# Exploring a minibinder interface with a Mycobacterium DUF3418 protein

Target, a DUF3418 domain-containing protein from Mycobacterium (possibly one domain of it): PPPAQTDAIADIRAQLNRLLPAGFVTATGPAHLADLNRYLLGIRRRLDGLPRAAQADRDRMQQVHAVRDAYDELVQNLPQPARATADVRDIARQIEELRVSLWAQQLGTPSPVSEQRIYRAIDAVRDRW

Starting binder, 86 residues: PPSPAEEVEKLQLEHLRAALEIIIDRAQGLIELVREYEEAREEKGEEEEEELEELAEELEELEEETIREVQRVLRELDREFEEAEQ

The site is mostly helical. Target I9, I12, L16, L20, L33, L36, L40, L41, I43 and L47 provide a nonpolar surface, bordered by R13, N17, N37, R44 and D48, with F24 and V25 toward one end. The binder lays two helices across it.

All structures here are computed, and every statement about binding comes from prediction rather than measurement. Each step modifies the reference, the best design so far, and is compared with it.

## Step 1: Q12N/R17D/Q28T/L77N

Binder R17, in helix 1, forms a salt bridge with target D48 and hydrogen-bonds to the L47 backbone. Q28 hydrogen-bonds to target N37, while Q12 and L77 graze target I9 and R13, respectively. Swapped into the reference, these substitutions sharply impair predicted binding.

T28 keeps the hydrogen bond and N12 its light touch, but N77 leaves the target and D17 sits near D48. Repulsion between those acids is a plausible cost, though it is not isolated.

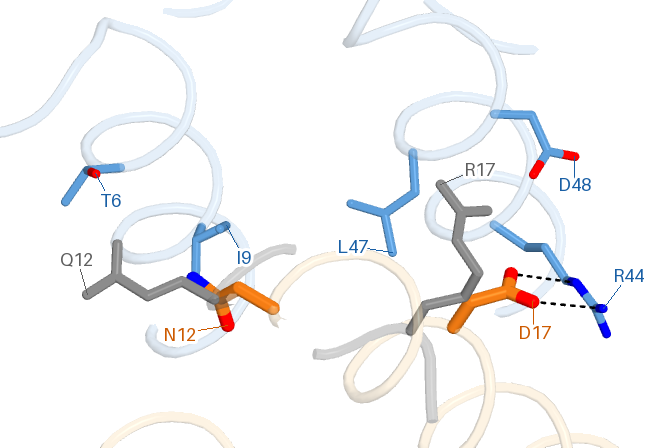
R17D and Q12N near target I9, R44, L47 and D48, with old side chains gray, new ones orange and target residues blue. In every panel, a dashed line is a polar contact in that particular model; the discussion ignores those that don't recur across predictions.

## Step 2: L13F/R17I/Q28H/R35M

Binder L13 rests against target I9, R17 and Q28 make the polar contacts described above, and R35 has no lasting partner. This combination does not move predicted binding appreciably.

The pose shifts. F13 reaches target Q5, I9, L50 and P51, I17 meets L47 and P51, H28 meets N37 and L41, and M35 meets L33 and A34. The added packing may offset the lost salt bridge and hydrogen bonds.

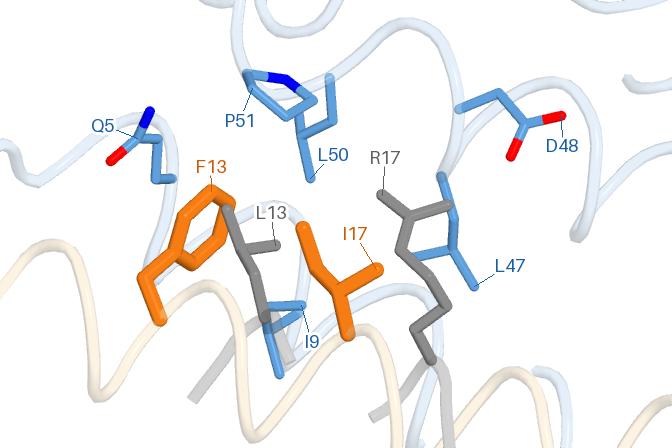
L13F and R17I with target Q5, I9, L47, D48, L50 and P51.

## Step 3: L20E/E38R

Binder L20 nestles among target I43, R44 and L47, and E38, farther along helix 1, touches target P30. The variant loses much of its predicted affinity.

No reliable complex emerges, so there are no new contacts to read. Burying a carboxylate beside I43 and L47 would probably be costly, but the charge reversal at 38 may also contribute.

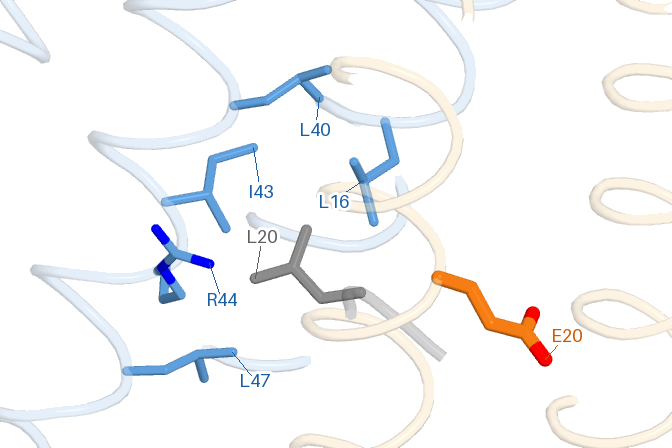
L20E laid onto the reference pose, near target L40, I43, R44 and L47.

## Step 4: R35M/D78W

Binder R35 is free of the target, while D78 in helix 2 pairs with target R13. With both substitutions introduced, the modelled complex is about as tight as before.

M35 finds no partner. W78 lies against target R13 and L16 and hydrogen-bonds to N17, which may compensate for the salt bridge.

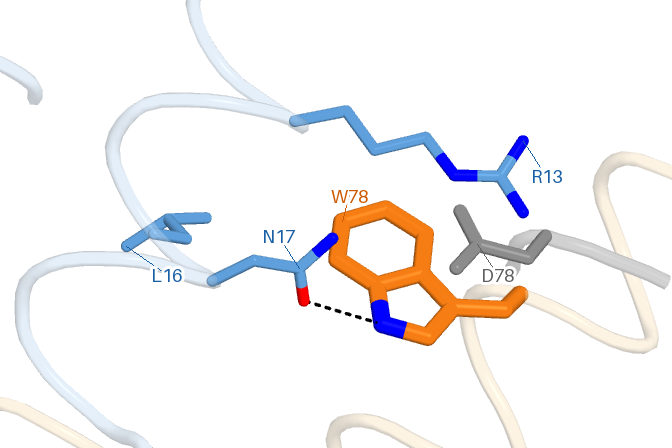
D78W with target R13, L16 and N17.

## Step 5: R17I/I24T

Binder R17 engages target L47 and D48, and I24 sits against target L40, L41 and R44. This variant is predicted to be a much weaker binder than the reference.

I17 retains contact with L47, but T24 only brushes L40. Since R17I was tolerated in step 2, albeit in different company, suspicion falls on the smaller, more polar threonine leaving a leucine patch uncovered.

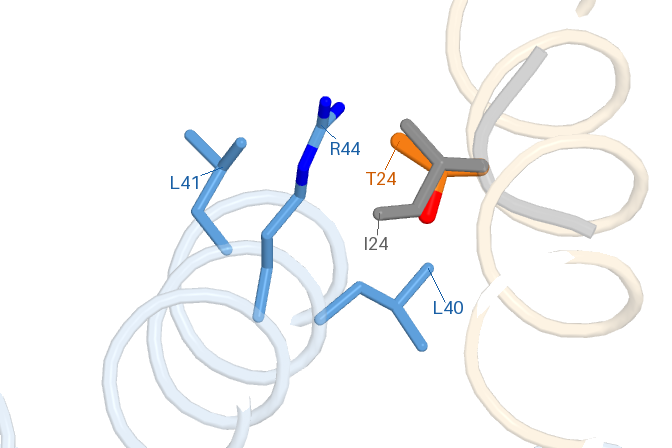
I24T with target L40, L41 and R44.

## Step 6: A5L/L16F/E38R/E63Q

Binder L16 fits among target I9, I12 and L47. E38 touches target P30, E63 touches V25, and A5 lies off the interface. Placed in the reference, the set severely impairs predicted binding.

The binder cannot be placed with confidence. Phenylalanine may fit poorly at 16, but E38R was also present in step 3, and the causes cannot be separated.

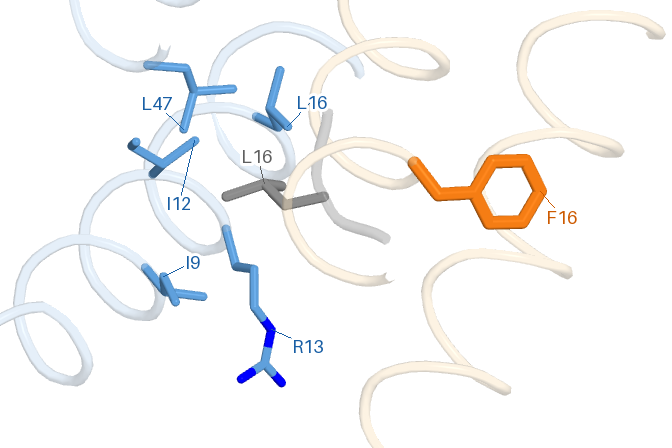
L16F overlaid on the reference pose, near target I9, I12 and L47.

## Step 7: E9D/L20N/E21D/R35A

Binder E9 touches target P3 and Q5 and hydrogen-bonds to the backbone of A4, Q5 and T6. L20 contacts target I43, R44 and L47, E21 pairs with R44, and R35 is unengaged. Together, the substitutions reduce predicted binding.

D21 preserves the salt bridge and A35 stays clear, while the shorter D9 reaches only Q5 and T6. N20 hydrogen-bonds to the target L40 backbone and touches I43, but gives up R44 and L47. Reduced coverage at 9 and 20 probably outweighs the new bond.

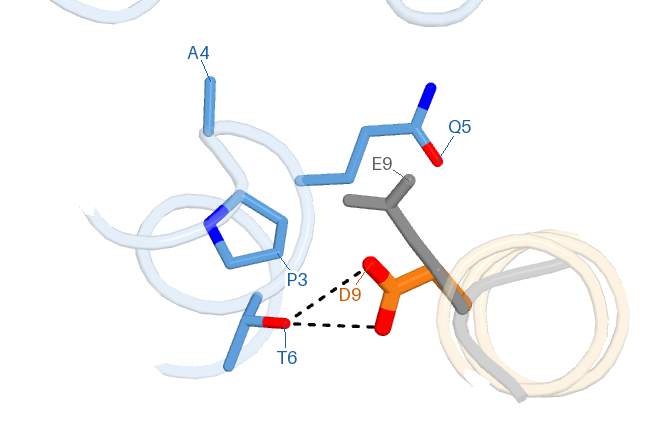
E9D with target P3, A4, Q5 and T6.

## Step 8: L20D/L62E

Binder L20 occupies the patch at target I43 and L47, whereas L62 in helix 2 makes no persistent target contact. The variant's computed affinity falls steeply.

No dependable pose is found. As in step 3, an acid at 20 is the likely problem, although L62E could also disturb the binder's own fold.

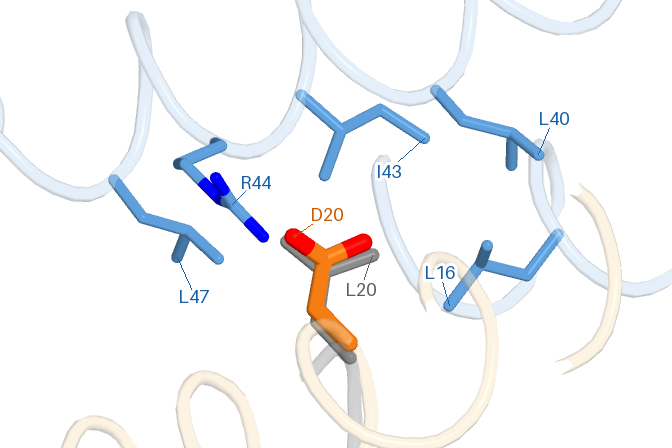
L20D with target L40, I43, R44 and L47.

## Step 9: L16I/D78Q

Binder L16 touches target I9, I12 and L47, and D78 is salt-bridged to target R13. When this pair is introduced, the predicted complex is far weaker.

I16 keeps I9 and L47 but loses I12, and Q78 holds R13 through a hydrogen bond alone. Step 4 suggests that the salt bridge is replaceable, so the branching of isoleucine may matter, though glutamine also lacks tryptophan's compensating surface.

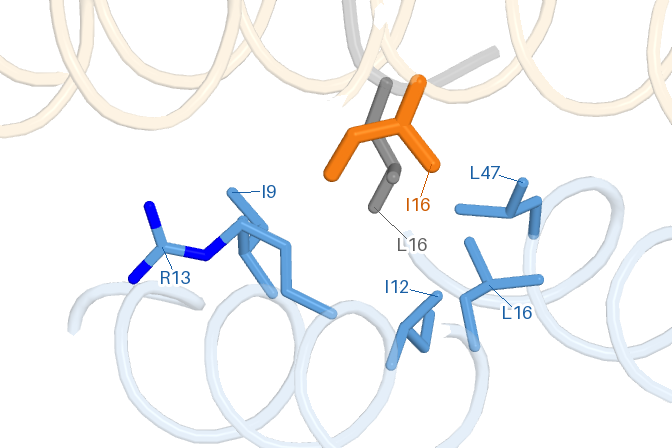
L16I with target I9, I12 and L47.

## Step 10: A27V/V34N

Binder A27, in helix 1, only just reaches target L40, and V34 rests on target L33. The variant is predicted to be a much stronger binder and becomes the reference.

V27 contacts target L36, N37 and L40, while N34 still touches L33. Binder Q71 also gains a hydrogen bond to target N17. Valine probably fills space that alanine left empty, although neither substitution is tested alone.

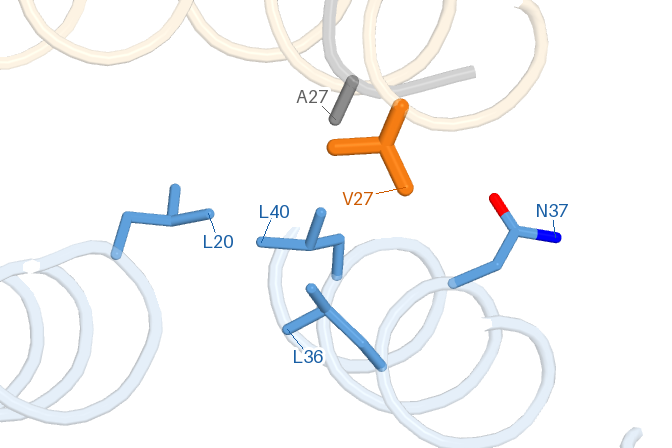
A27V with target L36, N37 and L40.

## Step 11: L20Y/L30M/N34M/E63F

In the new reference, binder L20 contacts target L40, I43 and R44, L30 meets F24 and V25, and N34 meets L33. E63 hydrogen-bonds to the backbone of target G23, F24 and V25. Swapping in the four substitutions greatly impairs predicted binding.

The prediction yields no trustworthy arrangement. Tyrosine may be too bulky at 20, and phenylalanine cannot reproduce the hydrogen bonds of the E63 side chain.

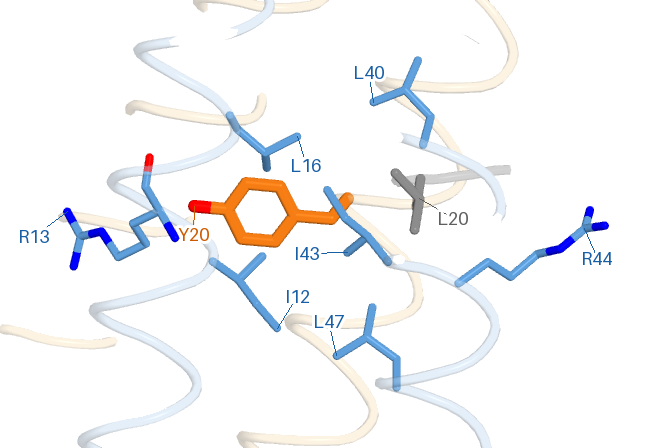
L20Y superposed on the reference pose, near target L40, I43, R44 and L47.

## Step 12: R17A/L30Y

Binder R17 pairs with target D48 and lies against L47 and the like-charged R44. L30 contacts target F24 and V25. The pair leaves predicted binding about where it was.

A17 skims L47, and Y30 trades F24 for L33 while keeping V25. The salt bridge again appears dispensable, here perhaps because removing arginine also relieves repulsion from R44.

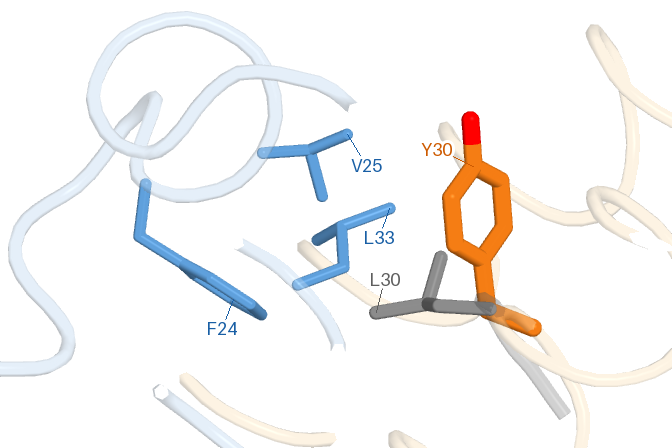
L30Y with target F24, V25 and L33.

## Step 13: E9Y/N34Y

Binder E9 touches target Q5 and T6, and N34 touches target L33. The variant roughly keeps its predicted affinity.

Y9 moves to target I9. Y34 spans target G29, P30 and L33 and hydrogen-bonds to the T26 backbone. Both peripheral positions seem to have room for a ring, but binder L13 and L30 lose contacts, possibly cancelling any gain.

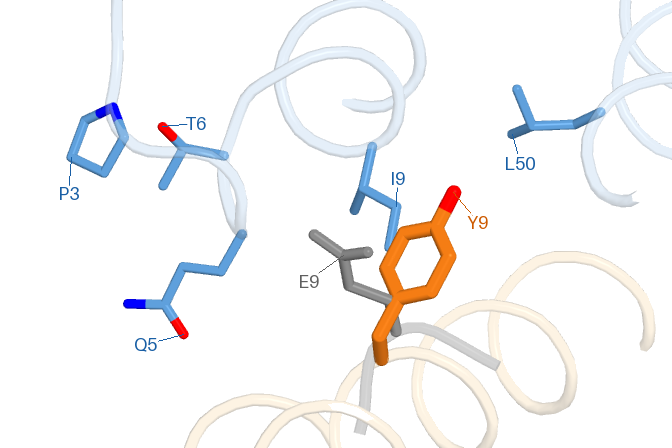
E9Y with target Q5, T6 and I9.

## Step 14: L20V/L30I/Y37K/F81Q

Binder L20 lies against target L40, I43 and R44, and L30 against F24 and V25. Neither Y37 nor F81 steadily touches the target in this reference. With these substitutions, the modelled complex is tighter, and all four are carried forward.

V20 contacts target I43, R44 and L47, I30 retains F24 and V25, and binder L59 now reaches V25. K37 and Q81 remain off the interface. Compact, nonpolar valine may seat better at 20, but the contacts do not establish which substitution helps.

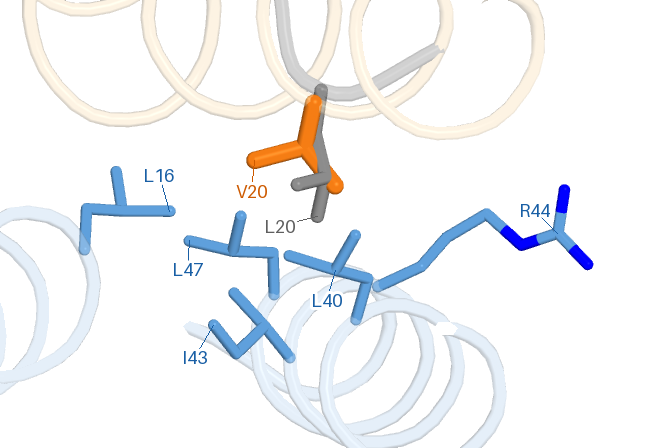
L20V with target L40, I43, R44 and L47.

## Step 15: R68E/L77I

In helix 2, binder R68 has no regular target partner and L77 leans on target R13. This variant is essentially no different from the reference in predicted binding.

E68 stays unengaged, while I77 switches to target I9. One nonpolar contact apparently stands in for another.

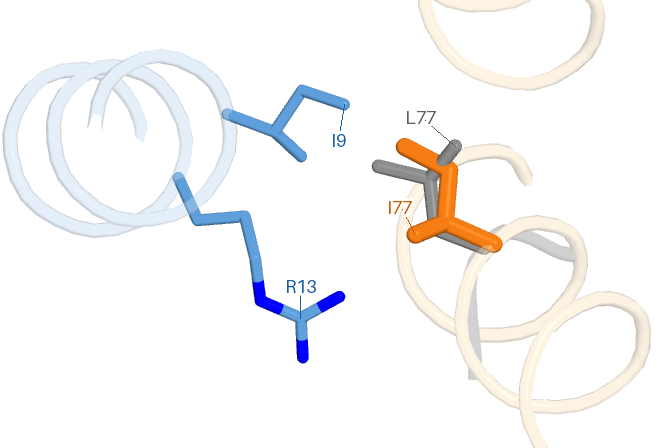
L77I with target I9 and R13.

## Step 16: I67V/L77I

Binder I67 covers target P21, A22 and F24, and L77 contacts target R13. Swapped into the reference, the pair does not noticeably alter predicted binding.

V67 loses P21 but holds A22 and F24, and I77 again turns to I9. The P21 contact therefore seems to contribute little.

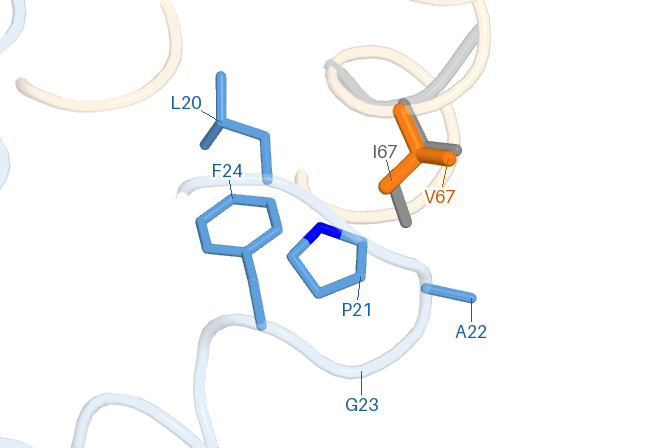
I67V with target P21, A22 and F24.

## Step 17: L59I/L77N

Binder L59 touches target V25, and L77 rests against target R13. These substitutions lower predicted binding.

I59 keeps V25. N77 touches and hydrogen-bonds to R13, but the salt bridge between binder D78 and R13 disappears. Both variants carrying N77 fare worse while those with I77 hold level, suggesting a preference for a nonpolar residue here.

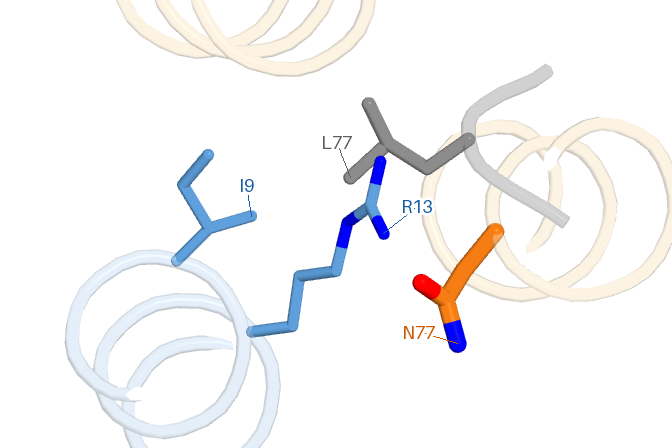
L77N with target I9 and R13.

## What the target wants from a binder

The best design comes from step 14 and carries L20V/A27V/L30I/V34N/Y37K/F81Q. It has a confidently modelled interface and is predicted to bind much better than the start.

Final binder: PPSPAEEVEKLQLEHLRAAVEIIIDRVQGIIELNREKEEAREEKGEEEEEELEELAEELEELEEETIREVQRVLRELDREQEEAEQ

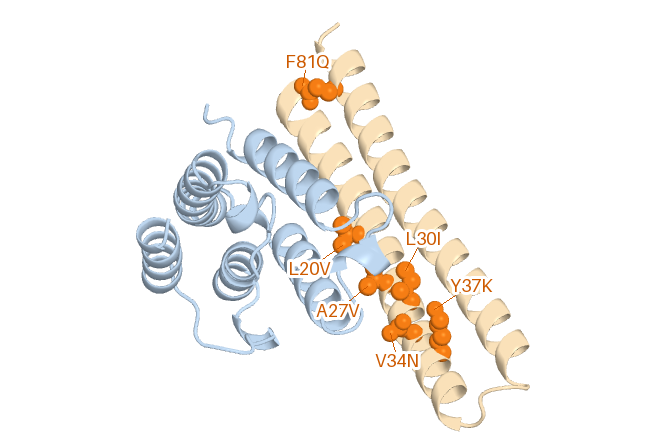
The final complex, with the target pale blue, the binder pale orange and side chains that differ from the start as orange spheres.

Because substitutions came in groups, preferences at single positions are inferences. The predictions favor an aliphatic stripe along binder helix 1: leucine at 16 against target I9, I12 and L47, valine or leucine at 20 against I43 and R44, isoleucine at 24 against L40 and L41, and valine at 27 against N37 and L40.

Around target F24 and V25, they favor hydrophobic residues at binder 30 and 67, with E63 bonding to the target backbone. Beside target R13, they favor leucine or isoleucine at 77 and aspartate at 78, where tryptophan is also tolerated. Binder 9, 13 and 34 can accept aromatic rings, and 17 can do without its salt bridge.

The predictions argue against charged, polar or bulky aromatic residues at binder 20, threonine at 24, reshaping L16, asparagine at 77, and an acid at 17 facing target D48. E38R also warrants caution, as it appears only in variants predicted to bind far worse.